The starting design was a 94-residue helical minibinder modelled against the copper resistance protein CopC from Thermaceae.

Starting design: FKEFVKEVKDSVLEILDKDPEGNVDQEELFEFLKRLLKIEGLKSDDSVLKDVAVASLQWHFFKELGQDPKLEKELKKNMNEAFERFLKSLKKNN

Target sequence: MRWYVGLLLLVAPVFAHAEYRSSTPPANATLRTMPRSVTINFSEAVEVRLSSFKVYPLETPPAALGNFTQLRRLARSLVQQVLPLRNDTTRRVDAGVSTTARTSKSVTVLLKPGLQPGAYVVMWKNLGVDGHTETDFFVFVYKPS

The binder met the target in three areas. Helices 1 and 2 lay against the target's greasy N-terminal segment, including Y4, L7 and L8. The start of helix 2 and the loop before it sat beside target D130 and H132. Helices 3 and 4 and their connecting loop covered target L50 and S52, while binder F61 rested on the strands bearing target K125, N126, L127 and T133.

All structures were computed, and every effect on binding was judged from a predicted interface rather than measured. Each mutant was made from the best design so far and compared with it, and substitutions always refer to the binder.

K63→W + Q67→Y was predicted to destabilize the complex severely. Q67, in the loop after helix 3, had hydrogen-bonded to target S52, whereas K63 had only grazed target R86. The mutant could not be placed reliably, so its contacts were unknown. Loss of the S52 bond and the bulk of two aromatic rings were both plausible causes.

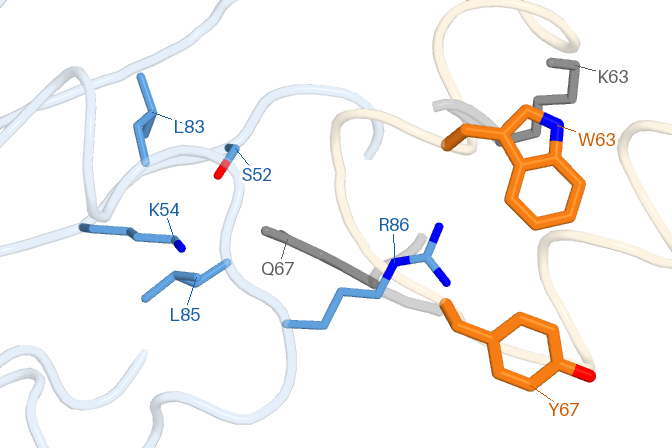
K63→W + Q67→Y laid onto the earlier pose near target S52 and R86, with old side chains in gray, new ones in orange and target residues in blue. Only one of the repeated predictions is pictured each time, with dashes for its possible hydrogen bonds; some don't hold up in repeat predictions, and the text doesn't count them.

V8→F + E14→D, both in helix 1, ranked far lower than the starting design. V8 had made no consistent contact with the target, and E14 had only brushed target V5. No dependable pose emerged, and such sparse contacts did not explain the loss. A phenylalanine may have disturbed the binder's own packing, but neither substitution was tried alone.

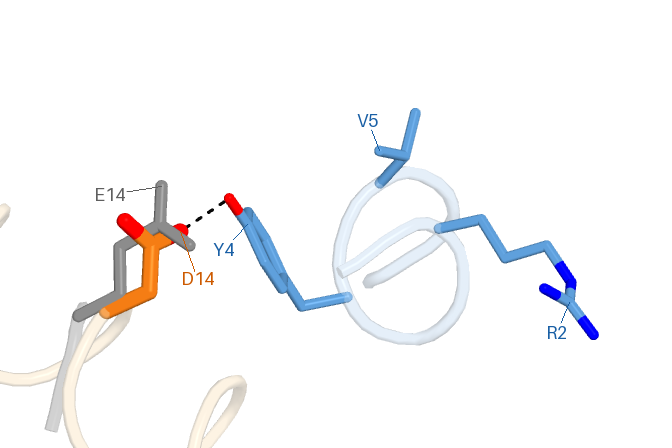
E14→D beside target R2, Y4 and V5.

L57→K gave a large predicted gain and became the best design so far. In helix 3, the leucine had scarcely reached target G131. The lysine lay against target L127 and G131 and hydrogen-bonded to the G131 backbone. Lysine probably suited the site because its long hydrocarbon stem can cover a nonpolar surface while its amine reaches a carbonyl. Elsewhere, binder Q26 and F32 gained contacts with target G131 and L8, respectively, while binder E28 parted from target V11 and binder R35 lost its bond to target L7.

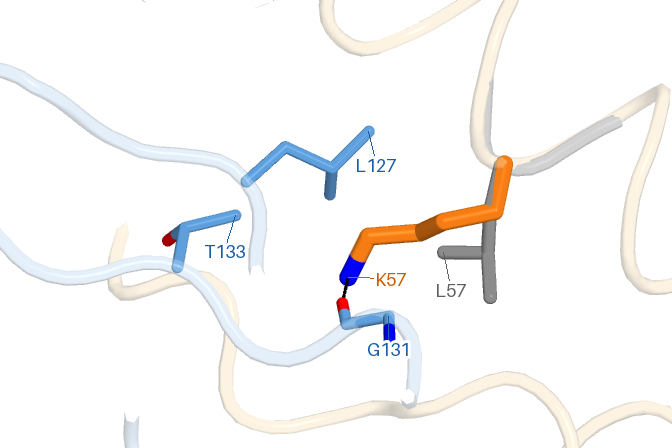
L57→K with target L127, G131 and T133.

F61→I + L65→F was predicted to be highly damaging. Within helix 3, F61 had spanned target K125, N126, L127 and T133, and L65 had leaned on target S52 and K125. The mutant had no trustworthy placement. A β-branched isoleucine would probably cover the strands less well than a flat ring, although the larger residue at position 65 could also have contributed.

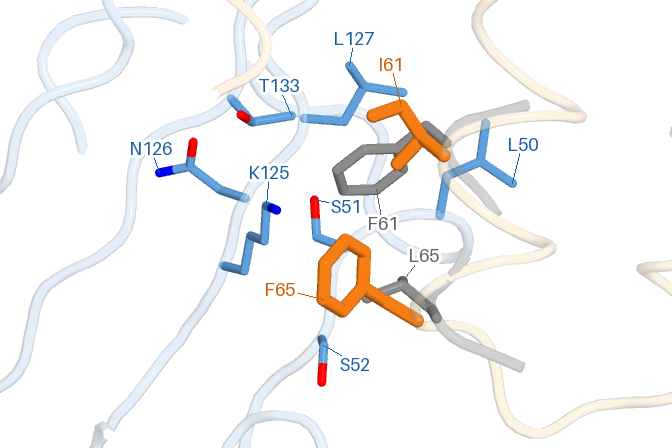
F61→I + L65→F near target S52, K125, N126, L127 and T133.

G66→E + Q67→W produced a large predicted loss. E66 formed a salt bridge with target R86, which the glycine had hardly touched. W67, however, gave up the hydrogen bond to target S52 and only skimmed target R49 and S51. The new charge pair may have been too little to offset the loss of a well-placed glutamine, or the loop may have needed the flexibility of glycine.

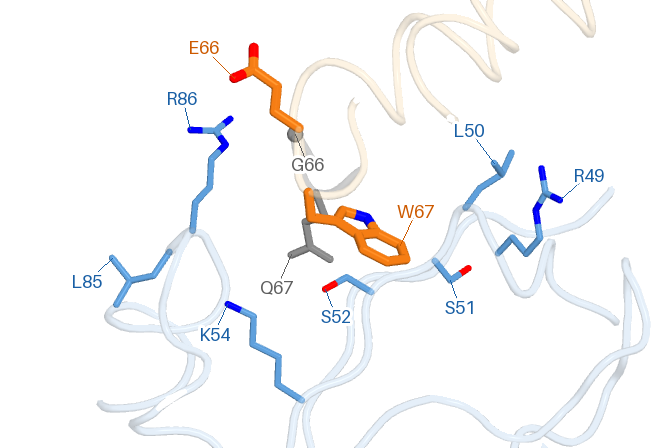
G66→E + Q67→W among target R49, S51, S52 and R86.

Q26→N + L36→V was predicted to stabilize the complex greatly, and both substitutions were carried forward with K57. At the start of helix 2, N26 kept the main-chain hydrogen bond that Q26 had made with target D130, and its shorter side chain also bonded to the backbone of target V129 and D130. Farther along the helix, V36 stayed against target Y4 but lacked the leucine's contact with target M1. Binder F4 and E40 gained contacts with target Y4, and binder R35 recovered its bond to target L7. The fit of the asparagine amide to the target loop was a likely reason, though the gain could not be divided between the two substitutions.

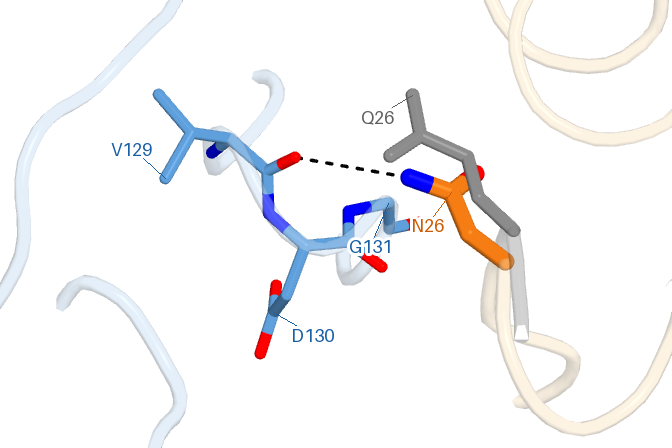
Q26→N against target V129, D130 and G131.

N26→T + Q67→N ranked far lower than this new best design. T26 retained the bonds to target D130 but no longer reached the backbone of target V129. N67, a methylene shorter than glutamine, lost the hydrogen bond to target S52, and binder R35 again let go of target L7. Both new side chains seemed too short for their former partners, and either could have driven the result.

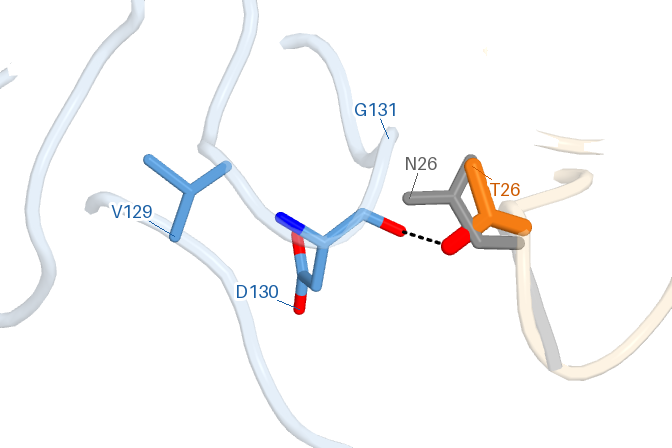
N26→T beside target V129, D130 and G131.

F4→W was predicted to be tolerated, with no clear change in rank, and was not kept. Both the old and the new ring on helix 1 rested against target Y4. The larger indole found no additional partner, which suggested that extra aromatic surface had little to offer here.

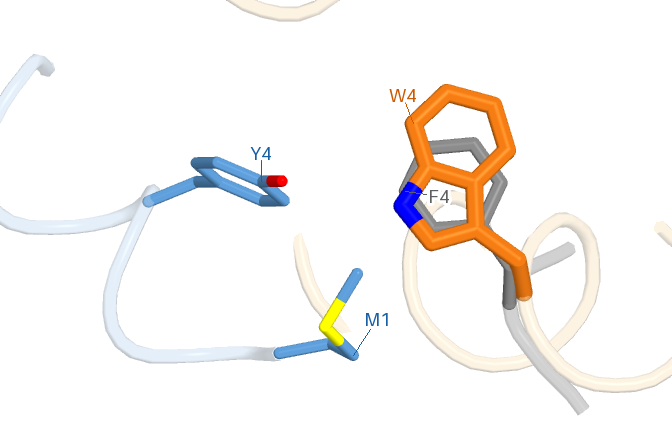
F4→W with target M1 and Y4.

E28→I left the ranking essentially unchanged, so the glutamate stayed. E28, in helix 2, had made only glancing contact with target L8 and V11, whereas the isoleucine settled against V11. This small hydrophobic contact apparently added little to the interface.

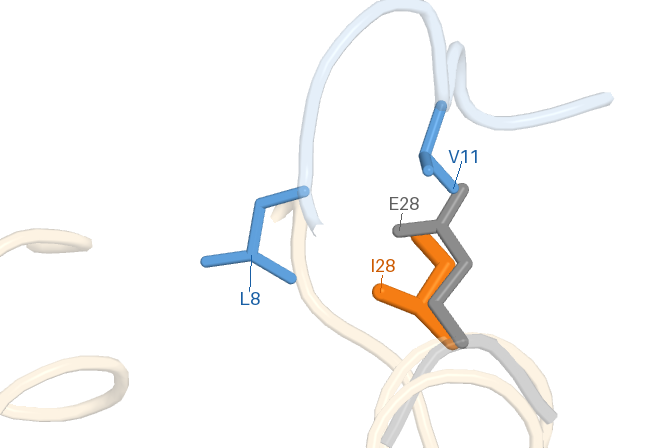
E28→I near target L8 and V11.

E28→K + R35→Q was also predicted to be neutral and was not adopted. K28 lay only loosely beside target L8, A12, P13 and H132. Q35 lost the arginine's hydrogen bond to the target L7 backbone and its contact with target L9, while binder F4 and F32 drew away from target Y4 and L7, respectively. Tolerance of a charge reversal and of these losses suggested some slack in this part of the interface.

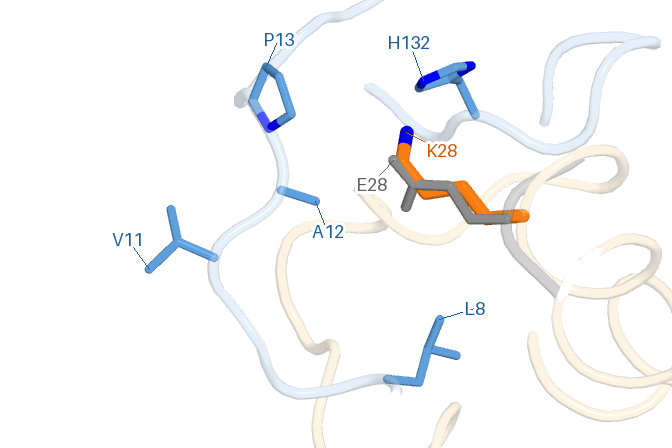
E28→K among target L8, V11, A12, P13 and H132.

F61→L was predicted to destabilize the complex sharply. With the ring that had covered target K125, N126, L127 and T133 removed, the binder could no longer be positioned with confidence. Because leucine is also hydrophobic, this single substitution implied that the site needed the breadth and flatness of phenylalanine, in agreement with the earlier mutant containing I61.

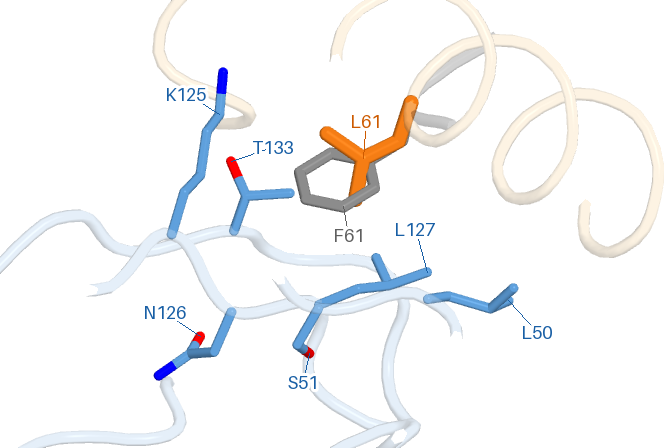
F61→L facing target K125, N126, L127 and T133.

K57→Q led to a large predicted loss. The glutamine made only marginal contact with target D130 and G131, reproducing neither the lysine's packing on target L127 nor its hydrogen bond to the G131 backbone. A new bond from binder Q67 to the backbone of target L85 did not compensate. Since leucine and glutamine both fell well short, the position appeared to require the reach of lysine, its charged tip, or both.

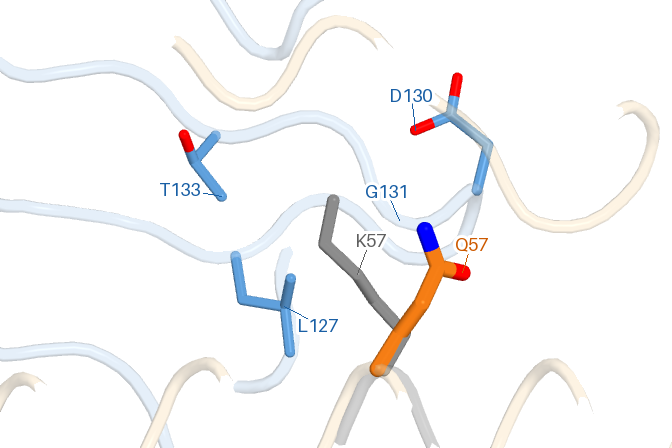
K57→Q with target L127, D130, G131 and T133.

D25→S ranked about level with the best design so far and was set aside. In the loop before helix 2, D25 had touched target G131 and H132 while holding its negative charge near that of target D130. Serine removed this pairing and stayed against H132, and binder N23 gained a backbone hydrogen bond to the same histidine. Relief of the expected repulsion thus seemed insufficient to improve the design.

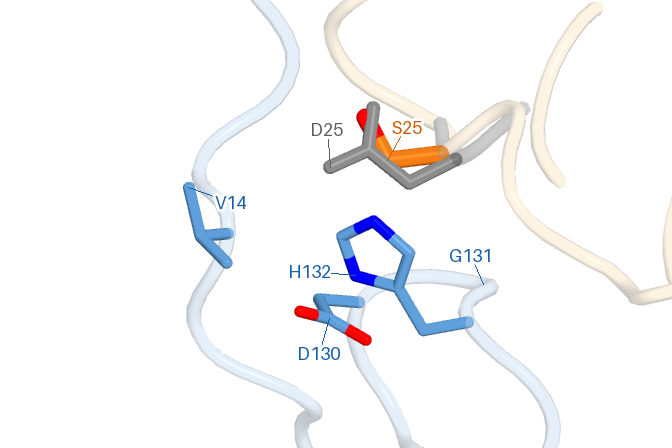
D25→S near target D130, G131 and H132.

F4→L + G66→A ranked lower. L4 preserved the contact with target Y4, and A66 sat more firmly against target R86 than the glycine had, but a salt bridge between binder E14 and target R2 disappeared. The contacts at the substituted positions gave no obvious reason for the decline. The lost salt bridge, the missing ring or a stiffer loop could each have played a part.

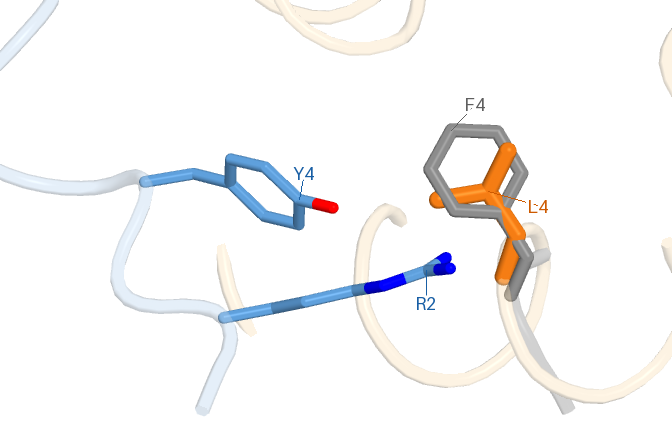
F4→L beside target R2 and Y4.

G22→N was predicted to be damaging. This loop glycine had lightly touched target G131, H132 and T133. The asparagine packed against T133 and hydrogen-bonded to it, while the backbone of binder E21 lost its own bond to that residue. Glycine allows backbone shapes that other residues adopt less easily, so the new contact may have come at the cost of a less favorable loop conformation.

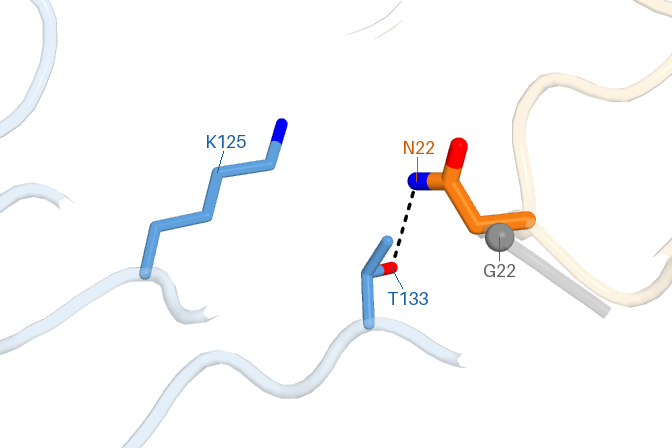
G22→N with target K125 and T133.

N26→S ranked far lower. Serine kept only the main-chain hydrogen bond with target D130, losing both the packing on that residue and the side-chain bonds to the backbone of target V129 and D130. This substitution isolated the value of N26. Together with the glutamine and threonine variants, it suggested that the target loop favored an amide held at just the length that asparagine provides.

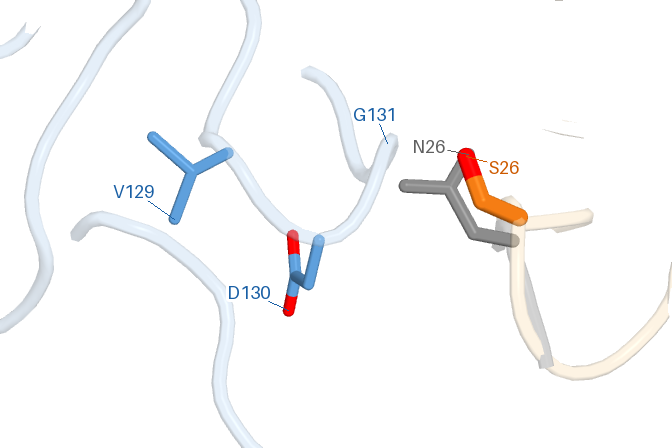
N26→S against target V129, D130 and G131.

Q58→Y was predicted to be strongly destabilizing. Q58, in helix 3, had hydrogen-bonded to target E47 and rested on target L50. Tyrosine did both and added packing against target E47 and L127, but binder Q67 lost its bond to target S52. The ring may have displaced the neighboring interface, so that richer contact at one position came with a poorer overall fit.

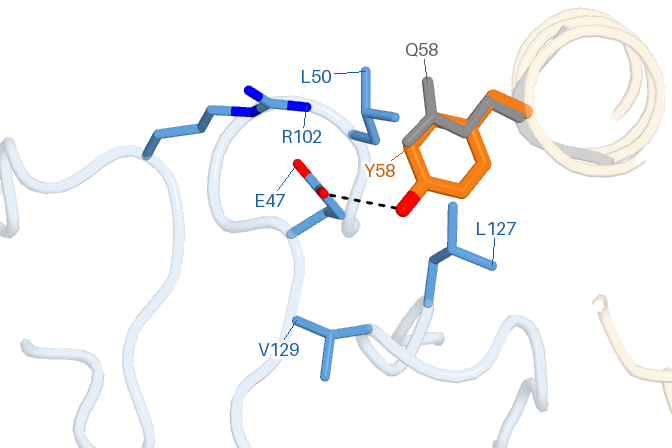
Q58→Y among target E47, L50, L127 and V129.

D25→G was predicted to be advantageous and was retained. Glycine removed the negative charge beside target D130 and made only faint contact with target D130, G131 and H132. Around it, the backbone of binder N23 bonded to H132, and binder E28 both packed against and hydrogen-bonded to that histidine, although binder E21 lost its backbone bond to target T133. Serine had also removed the charge and gained the N23 bond without benefit. The advantage therefore more likely came from the space or backbone freedom of glycine, which may have let E28 engage the histidine.

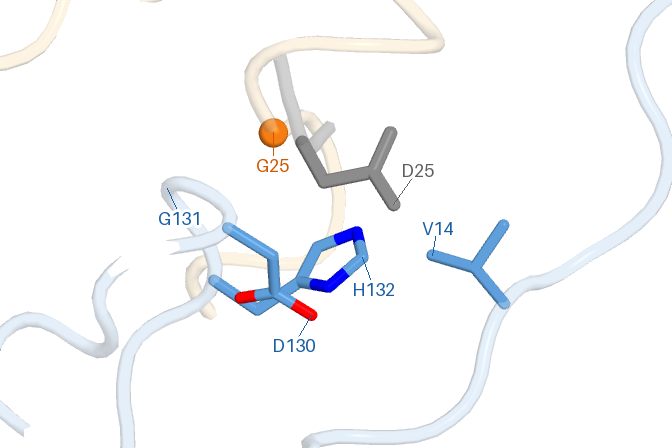
D25→G near target D130, G131 and H132.

The best design overall carried D25→G + Q26→N + L36→V + L57→K. It ranked far higher than the starting design, and its interface was predicted with confidence.

Final design: FKEFVKEVKDSVLEILDKDPEGNVGNEELFEFLKRVLKIEGLKSDDSVLKDVAVASKQWHFFKELGQDPKLEKELKKNMNEAFERFLKSLKKNN

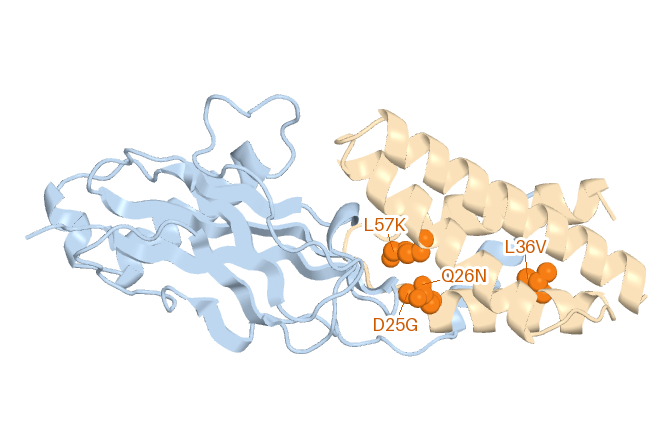
The whole final complex, with the target in pale blue, the binder in pale orange and the side chains that differ from the start as orange spheres.

Taken together, the predictions favored a binder that closely fitted the target's strands and loop from K125 to T133. Three binder positions carried this fit: a phenylalanine at 61 across the strands, a lysine at 57 reaching over target L127 to the G131 backbone, and an asparagine at 26 bonding to the backbone of target V129 and D130. Glycine was preferred at binder positions 22 and 25 in the adjoining loop. Glutamines at binder positions 58 and 67, bonded to target E47 and S52, were also favored, although position 67 was never changed alone. The target's N-terminal helix was met largely by hydrophobic side chains, including binder I15, F32, V36 and I39, and nearby binder positions 4, 28 and 35 accepted some variation.

The predictions argued against an aliphatic residue at binder position 61, shorter side chains at 57, and longer or shorter replacements for asparagine at 26. They also disfavored tyrosine at 58 and, on the evidence of paired substitutions only, new aromatic bulk at 63, 65 and 67. Added contact alone was a poor guide, and the large predicted gains came with polar side chains of the right length to reach the target's exposed backbone.